# Minibinder edits against a Limosilactobacillus reuteri transposase family protein

Target, a transposase family protein from Limosilactobacillus reuteri: MDNDTRTLLNLTDPHLNFPHHWLKYKTIKKVRLAQISCTLSYTPRACPNCGVINRGQILKYGFYQAKHKYGQFRAQPLMLLVKTQRFQCPDCHTTFNATSYLF

Starting minibinder: HNNLNLSISDLMFIIKKLQEFMEKAKGLSDKEFDKIMQEMAEELQQAKTREEIERIFDKYLKKV

Predicted structure:
Amino acid sequence: MDNDTRTLLNLTDPHLNFPHHWLKYKTIKKVRLAQISCTLSYTPRACPNCGVINRGQILKYGFYQAKHKYGQFRAQPLMLLVKTQRFQCPDCHTTFNATSYLF
Amino acid sequence: HNNLNLSISDLMFIIKKLQEFMEKAKGLSDKEFDKIMQEMAEELQQAKTREEIERIFDKYLKKV
């Protein structure tokens, strides 16, 4: 499976949400960038670090911005920007990220 | 709250058409290119059908 097909399949994750302005263009230092933005988030069932069951105590703890290129070796690359939800577990005091097997 | 009104197939179609459009429009200045692409992106975000997507790209190709 080529990299461009894999990137498009990543858009199938049901935990992805697209904001109102999910498609943007800019030219930065003469580089033309098309950007698709989305957010990866869900309510975790448990802390992956200590195993405690989430009963509402696991807190959202900012985001991590993941960047994925599409068409990197074609004429015009596109960037998929995935705003990945971070969490903090109050029981073990660690943090973790939302995950997708596609990213 | 998800604001994507399109199927995955339609989103893939937009991505391919964007690449084709950007190649055809590469002769524009960066200022003109950015303006056209921003206007087109606003319309594409509201599109609900492939026919609308095709019309949007055809409309903006006339400006290139």

All structures and binding effects below are model predictions, and experiments might show something different.

## Helix 1 and the N-terminal segment

The predicted effect of I15L/Q19M on binding was strongly negative. In helix 1 of the starting binder, I15 lay against target I36, Y70 and L78, while Q19 touched target Y70 and hydrogen-bonded to the Q76 backbone. The mutant could not be placed reliably on the target. Altered branching at 15 or loss of the amide at 19 may have been responsible.

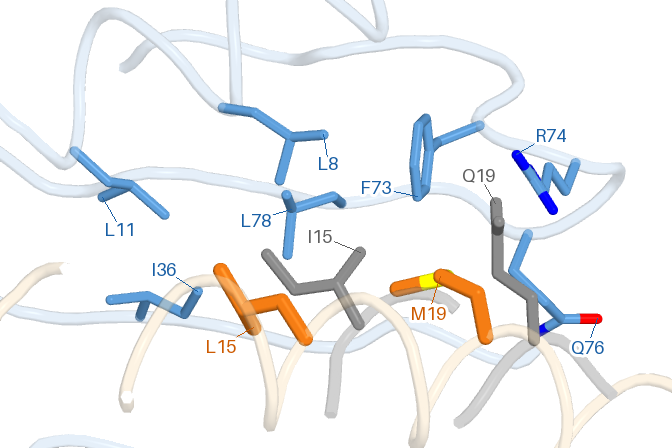
I15L/Q19M near target I36, Q76 and L78, with old side chains in gray, new ones in orange and target residues in blue. In every panel, a dashed line is a polar contact in that particular model; the discussion ignores those that don't recur across predictions.

The L4F/Q19V mutant was predicted to lose much of its affinity. Binder L4, in a short strand, had rested on target F18 and W22, where a phenyl ring would need more room. Valine at 19 could not supply the side-chain hydrogen bond to target Q76. No dependable binding mode emerged to distinguish these explanations.

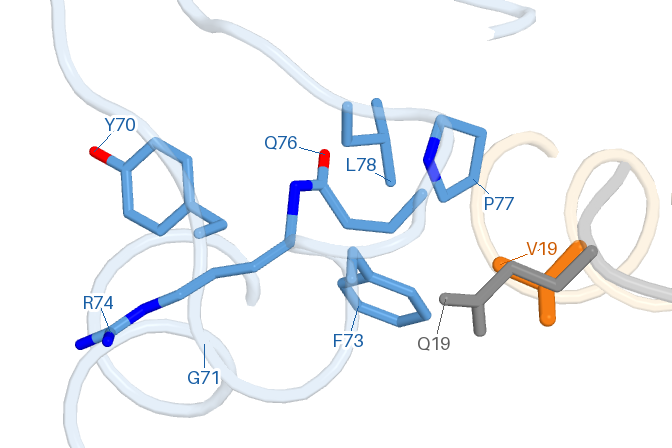
Q19V beside target Y70, Q76 and L78.

Introduced into the starting binder, A25R/Q38W was a major setback for modelled binding. Binder A25 in helix 1 had only grazed target R32, and Q38 in helix 2 had grazed target Y25. Such marginal contacts did not explain why the placement became uncertain, although arginine might have repelled target R32 and tryptophan added considerable bulk.

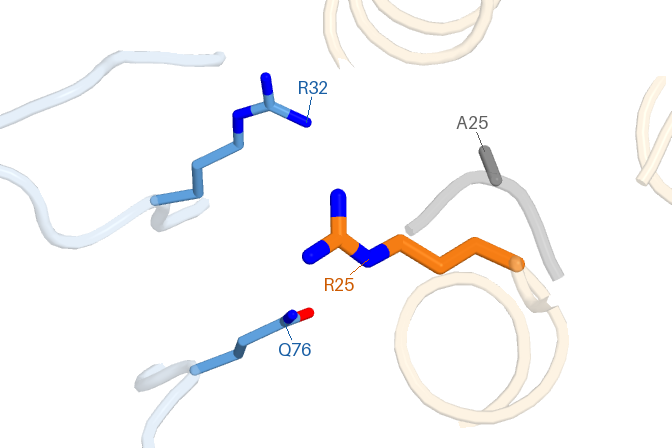
A25R with target R32 and Q76.

The next change was N3S/M37L, and the computed outcome was a steep decline. Binder N3, in the N-terminal loop, had hydrogen-bonded to the target F18 backbone and touched P19 and H20; M37 in helix 2 had leaned on target Y25. Both replacements had shorter reach, which may explain the lack of a convincing complex.

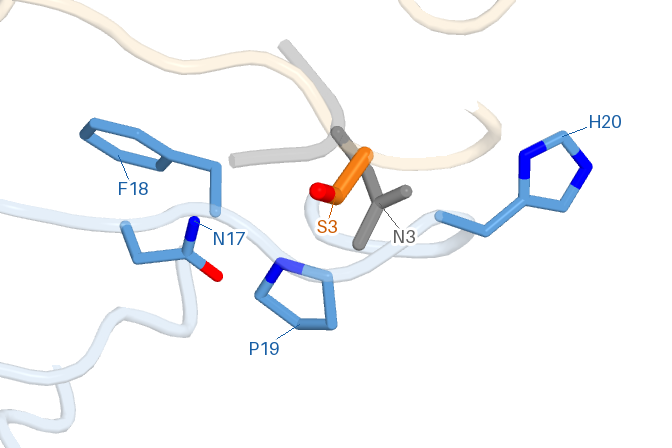
N3S alongside target N17, F18, P19 and H20.

The model indicated severely impaired binding for I15M/F33Q, with no trustworthy orientation. Methionine kept binder position 15 hydrophobic but put a flexible chain against target I36, Y70 and L78. Glutamine removed the helix 2 ring that had lain against target R32. Either could have loosened the packing.

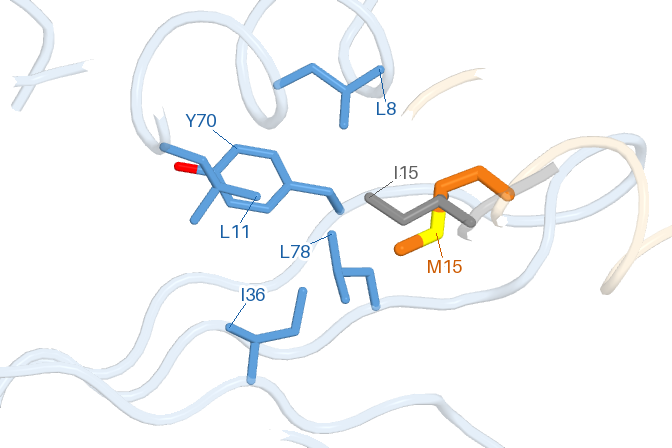
I15M near target I36, Y70 and L78.

## The helices around target L23 and Y25

In short, I15L/D30E/A41F/L44E was predicted to bind far worse. Besides altering binder I15, it lengthened D30, the salt-bridge partner of target R32, and replaced A41 and L44, which met target L23 from helix 2. A large ring and a carboxylate beside that leucine plausibly disfavored docking, but the complex was too uncertain to tell.

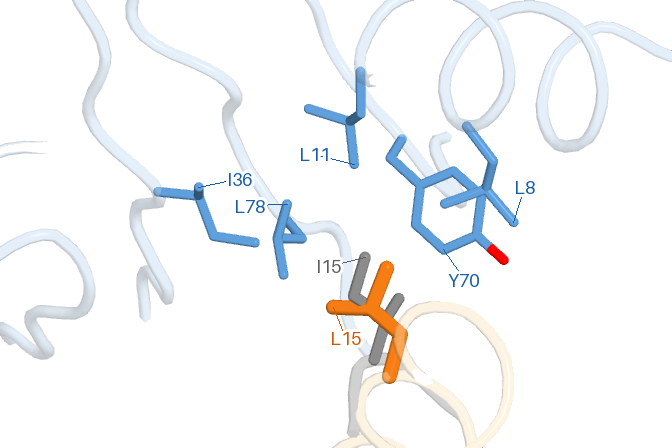
I15L overlaid on the earlier pose, near target I36, Y70 and L78.

L18S/A41I had a strongly negative predicted effect. Binder L18 and A41 had approached target L23 from helices 1 and 2, respectively. Serine removed hydrophobic surface from one side while isoleucine added bulk on the other, and the pair yielded no reliable fit.

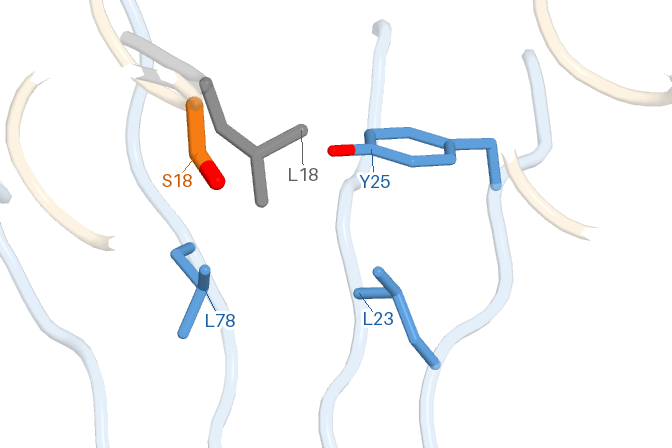
L18S overlaid on the earlier pose, with target L23, Y25 and L78.

The M12L/L44Y mutant was expected to lose affinity sharply. Binder M12 in helix 1 had contacted target L8, and binder L44 had contacted target L23. The mutant's position on the target was unresolved, perhaps because these aliphatic contacts did not accommodate a branched chain at 12 or a phenol at 44.

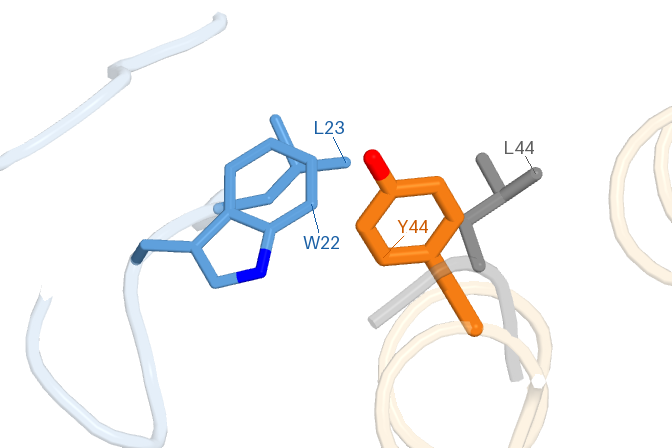
L44Y overlaid on the earlier pose, beside target W22 and L23.

N3A/I8V/L18Q/Q19L was a large setback for predicted binding and left the docking undefined. It removed the binder's amides at 3 and 19, shortened I8 where helix 1 met target L11 and T12, and put a polar group beside target L23. Both hydrogen bonding and packing could have suffered.

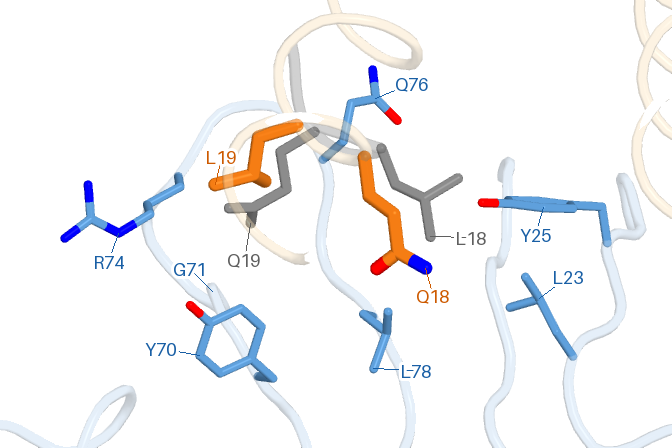
L18Q/Q19L overlaid on the earlier pose, near target L23, Y70 and Q76.

With I15T/F33Y/Q38L/Q45V, the computed outcome was a severe decline, again without a credible placement. Binder Q45 in helix 2 had touched target H21, W22 and L23 and hydrogen-bonded to the W22 and L23 backbone, which a valine side chain cannot do. Threonine made position 15 smaller and more polar, while the edits at 33 and 38 altered side chains facing target R32 and Y25.

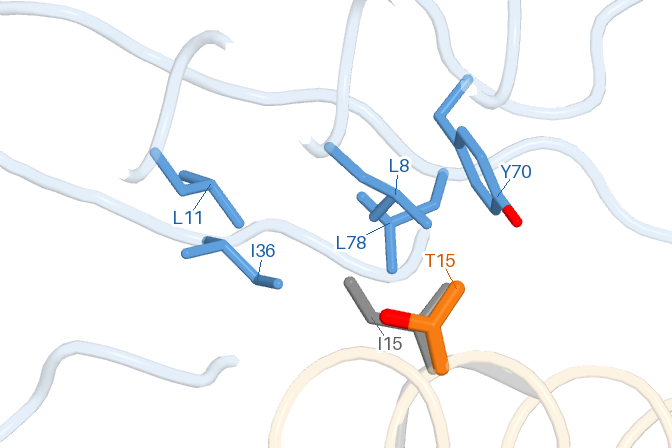
I15T overlaid on the earlier pose, near target I36, Y70 and L78.

The model gave impaired binding for D34N/Q45M, which adopted a different pose. In helix 2, binder D34 had hydrogen-bonded to target T27; N34 instead lay on target Y25 and bonded to its backbone. M45 kept no consistent contact, suggesting that a polar group had helped hold this end of the helix. The starting binder remained the current lead.

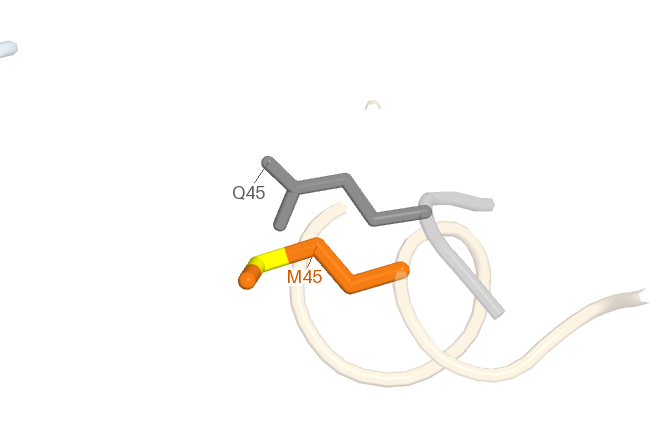
Q45M with the old binder overlaid on the new pose and no target residue close enough to draw.

## Helix 1 and the target's hydrophobic surface

In brief, I8F/D30E was predicted to bind better, and it became the current lead. Binder I8 had touched target L11 and T12, whereas F8 lay among target L16, L40, S100, L102 and F103, a largely hydrophobic patch suited to a bigger nonpolar side chain. Binder N3 gained a hydrogen bond to target N17, and binder L4 paired its backbone with target F18. E30 gave up the salt bridge and only brushed target T27 and R32, so F8 seemed the likelier contributor, though it was not tested alone.

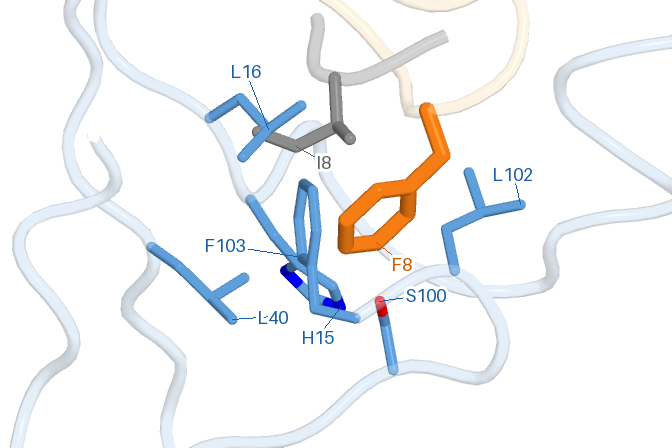
I8F with the old binder overlaid on the new pose, among target L16, L40, L102 and F103.

The predicted effect of L18E/Q45F was strongly negative. In the current lead, binder L18 sat against target A34, I36 and L78, where burying a carboxylate would probably be costly. Phenylalanine at 45 also could not reproduce the hydrogen bonds to the target W22 and L23 backbone. No well-defined complex resulted.

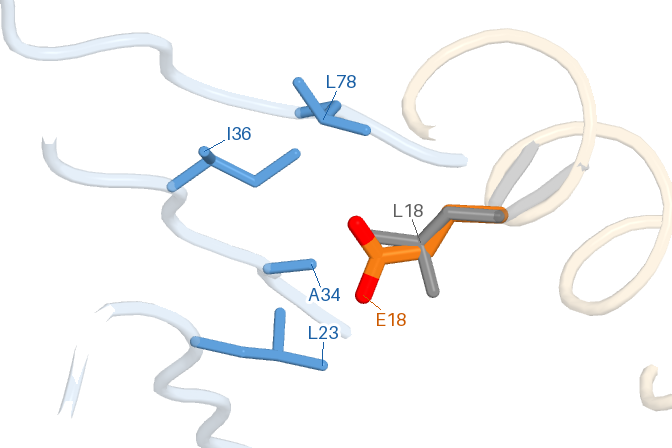
L18E overlaid on the earlier pose, near target A34, I36 and L78.

The L11Y/E30K mutant was predicted to lose substantial affinity and could not be docked with confidence. Binder L11 in helix 1 had nestled among target L16, F18, L80 and F103, which may have left little room for tyrosine or its hydroxyl. Lysine at 30 also brought a positive charge near target R32.

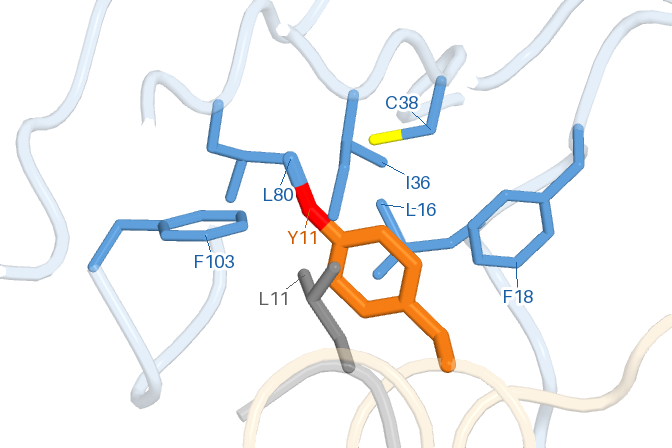
L11Y among target L16, F18, L80 and F103.

Introduced into the current lead, L28E/Q45Y was roughly neutral for modelled binding and was not carried forward. Binder position 28, in the loop between the helices, bonded to target R32 through its backbone, and glutamate preserved that bond. Y45 lost the hydrogen bond to target W22 but kept the one to L23 and extended its packing to H20, possibly an even trade.

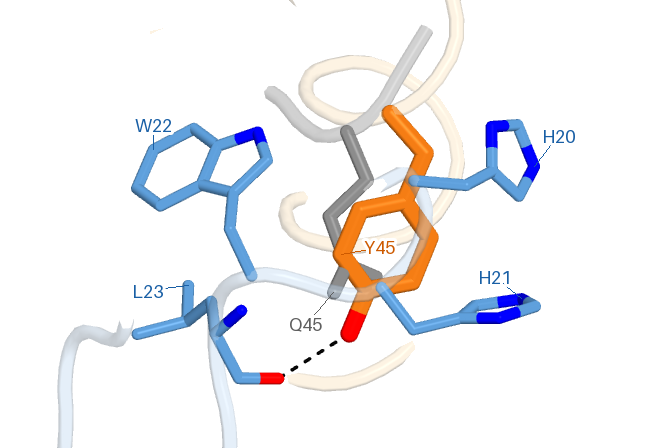
Q45Y beside target H20, H21, W22 and L23.

## The strand along target L16 to F18

When L4I/D10E was made, the computed outcome was a steep decline. Binder I4 kept the backbone pairing with target F18 and added packing on F18 and W22. However, the pose shifted: binder N3 and N5 lost their hydrogen bonds to target N17, and L6 lost its pairing with target L16. Neither D10 nor E10 in helix 1 held a lasting target contact, so the cause of the shift was unclear.

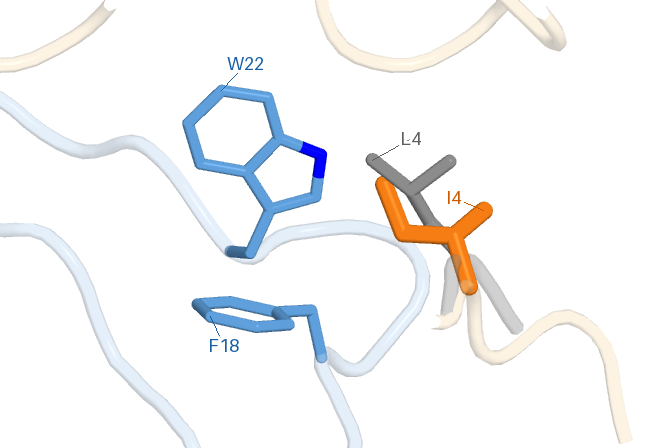
L4I against target F18 and W22.

The model indicated greatly impaired binding for N3L/D10N. Binder N3 had hydrogen-bonded to target N17 and touched N17 and F18, but L3 did not engage the target. Binder L4 and L6 lost their backbone pairing and F8 lost contact with target S100, despite new packing of binder S7 on target T12 and binder L11 on target I36. The missing amide may have released the strand. Position 10 again stayed off the target, although an indirect role for its aspartate remained possible.

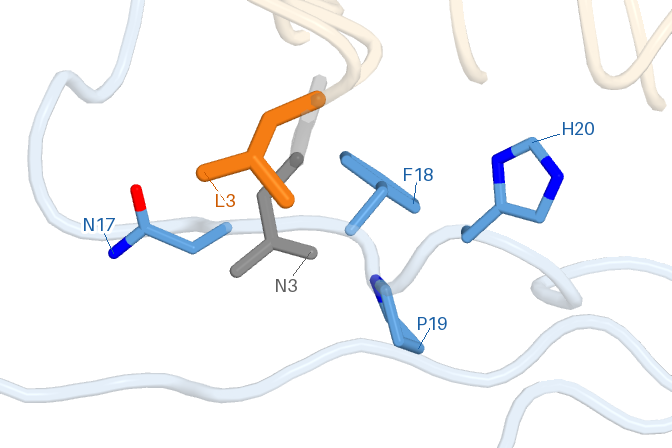
N3L near target N17, F18, P19 and H20.

## The helix ends

In short, M22F/Q45N was expected to bind better, and it became the current lead. Late in helix 1, binder M22 had contacted target R32, L33, A34 and Q76; F22 instead met the hydrophobic F73 and L78. The shorter amide of N45 kept the hydrogen bonds to the target W22 and L23 backbone. Binder E30 formed a salt bridge with target R32, F33 reached target F73, and L28 bonded to target R74. Meanwhile, binder I15, L18 and A25 lost contacts with target L78, A34 and R32, respectively. The predicted gain could not be assigned to either edit alone.

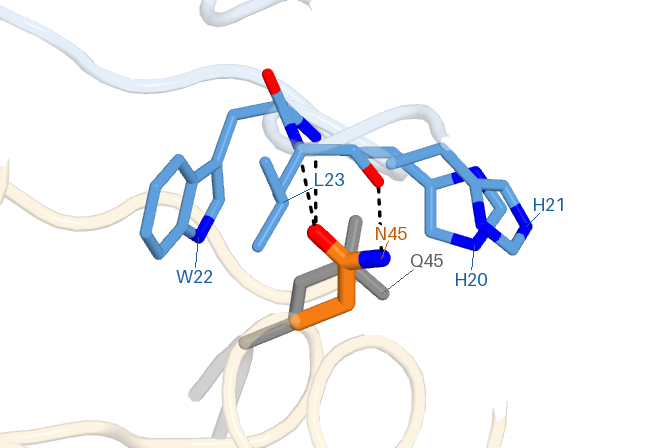
Q45N beside target H21, W22 and L23.

The predicted effect of L4I/F8M/S9K/A41V was positive, and all four edits were kept. Binder M8 retained the packing of F8 on target L102 and F103 and added L11 and L16. Both M8 and K9, whose position had previously been unengaged, made backbone hydrogen bonds with target L11, suggesting a closer seating of helix 1 rather than a benefit from lysine's charge. Binder I4 and V41 kept their predecessors' contacts with target F18 and L23, respectively. Binder N3 and L6 gained bonds to the target H20 and H15 backbone, while F22 left target F73 and L78 and binder L28 released target R74. L4I, earlier paired unfavorably with D10E, was tolerated in this setting.

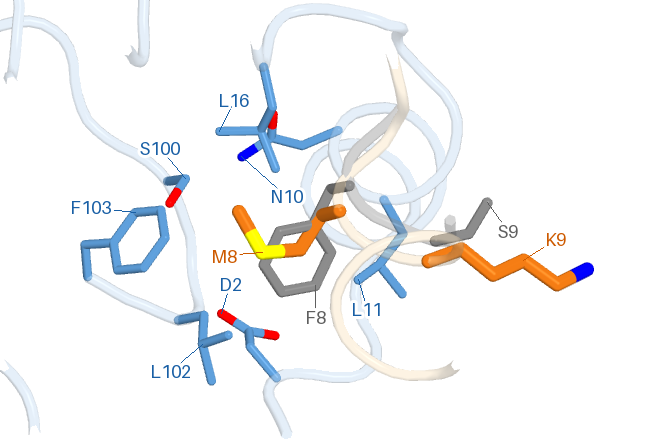
F8M/S9K near target L11, L16, L102 and F103.

## What the target wants from a binder

The best design carried L4I/I8M/S9K/M22F/D30E/A41V/Q45N. It was predicted to bind far better than the start, with a confidently modelled interface.

Final minibinder: HNNINLSMKDLMFIIKKLQEFFEKAKGLSEKEFDKIMQEMVEELNQAKTREEIERIFDKYLKKV

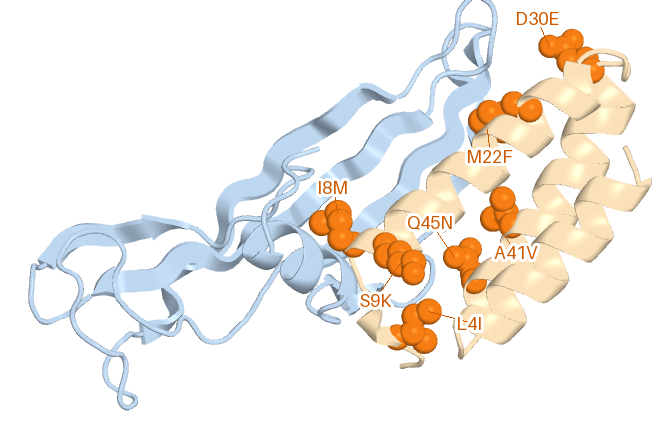
The final complex, with the target in pale blue, the binder in pale orange and side chains that differ from the start as orange spheres.

The predictions favored an N-terminal strand whose backbone, at binder positions 4 and 6, paired with target H15, L16 and F18, with N3 and N5 hydrogen-bonding to target N17. Helix 1 supplied the hydrophobic face: methionine or phenylalanine at 8 for target L102 and F103, leucine at 11 for target F18 and L80, I15 and L18 for target Y70, I36 and L78, and F22 for target A34.

On helix 2, they favored F33 and M37 on target Y25, modest aliphatic side chains at 41 and 44 on target L23, and acidic residues at 30 and 34 near target R32. Position 45 was best served by a side chain able to donate a hydrogen bond to the target backbone around L23.

The predictions disfavored polar replacements at binder 18, large rings at 11, 41 and 44, purely nonpolar side chains at 19 and 45, added positive charge near target R32, and every tested replacement of N3, D10 or I15. Because each mutant combined several edits, these preferences for individual positions remained inferences.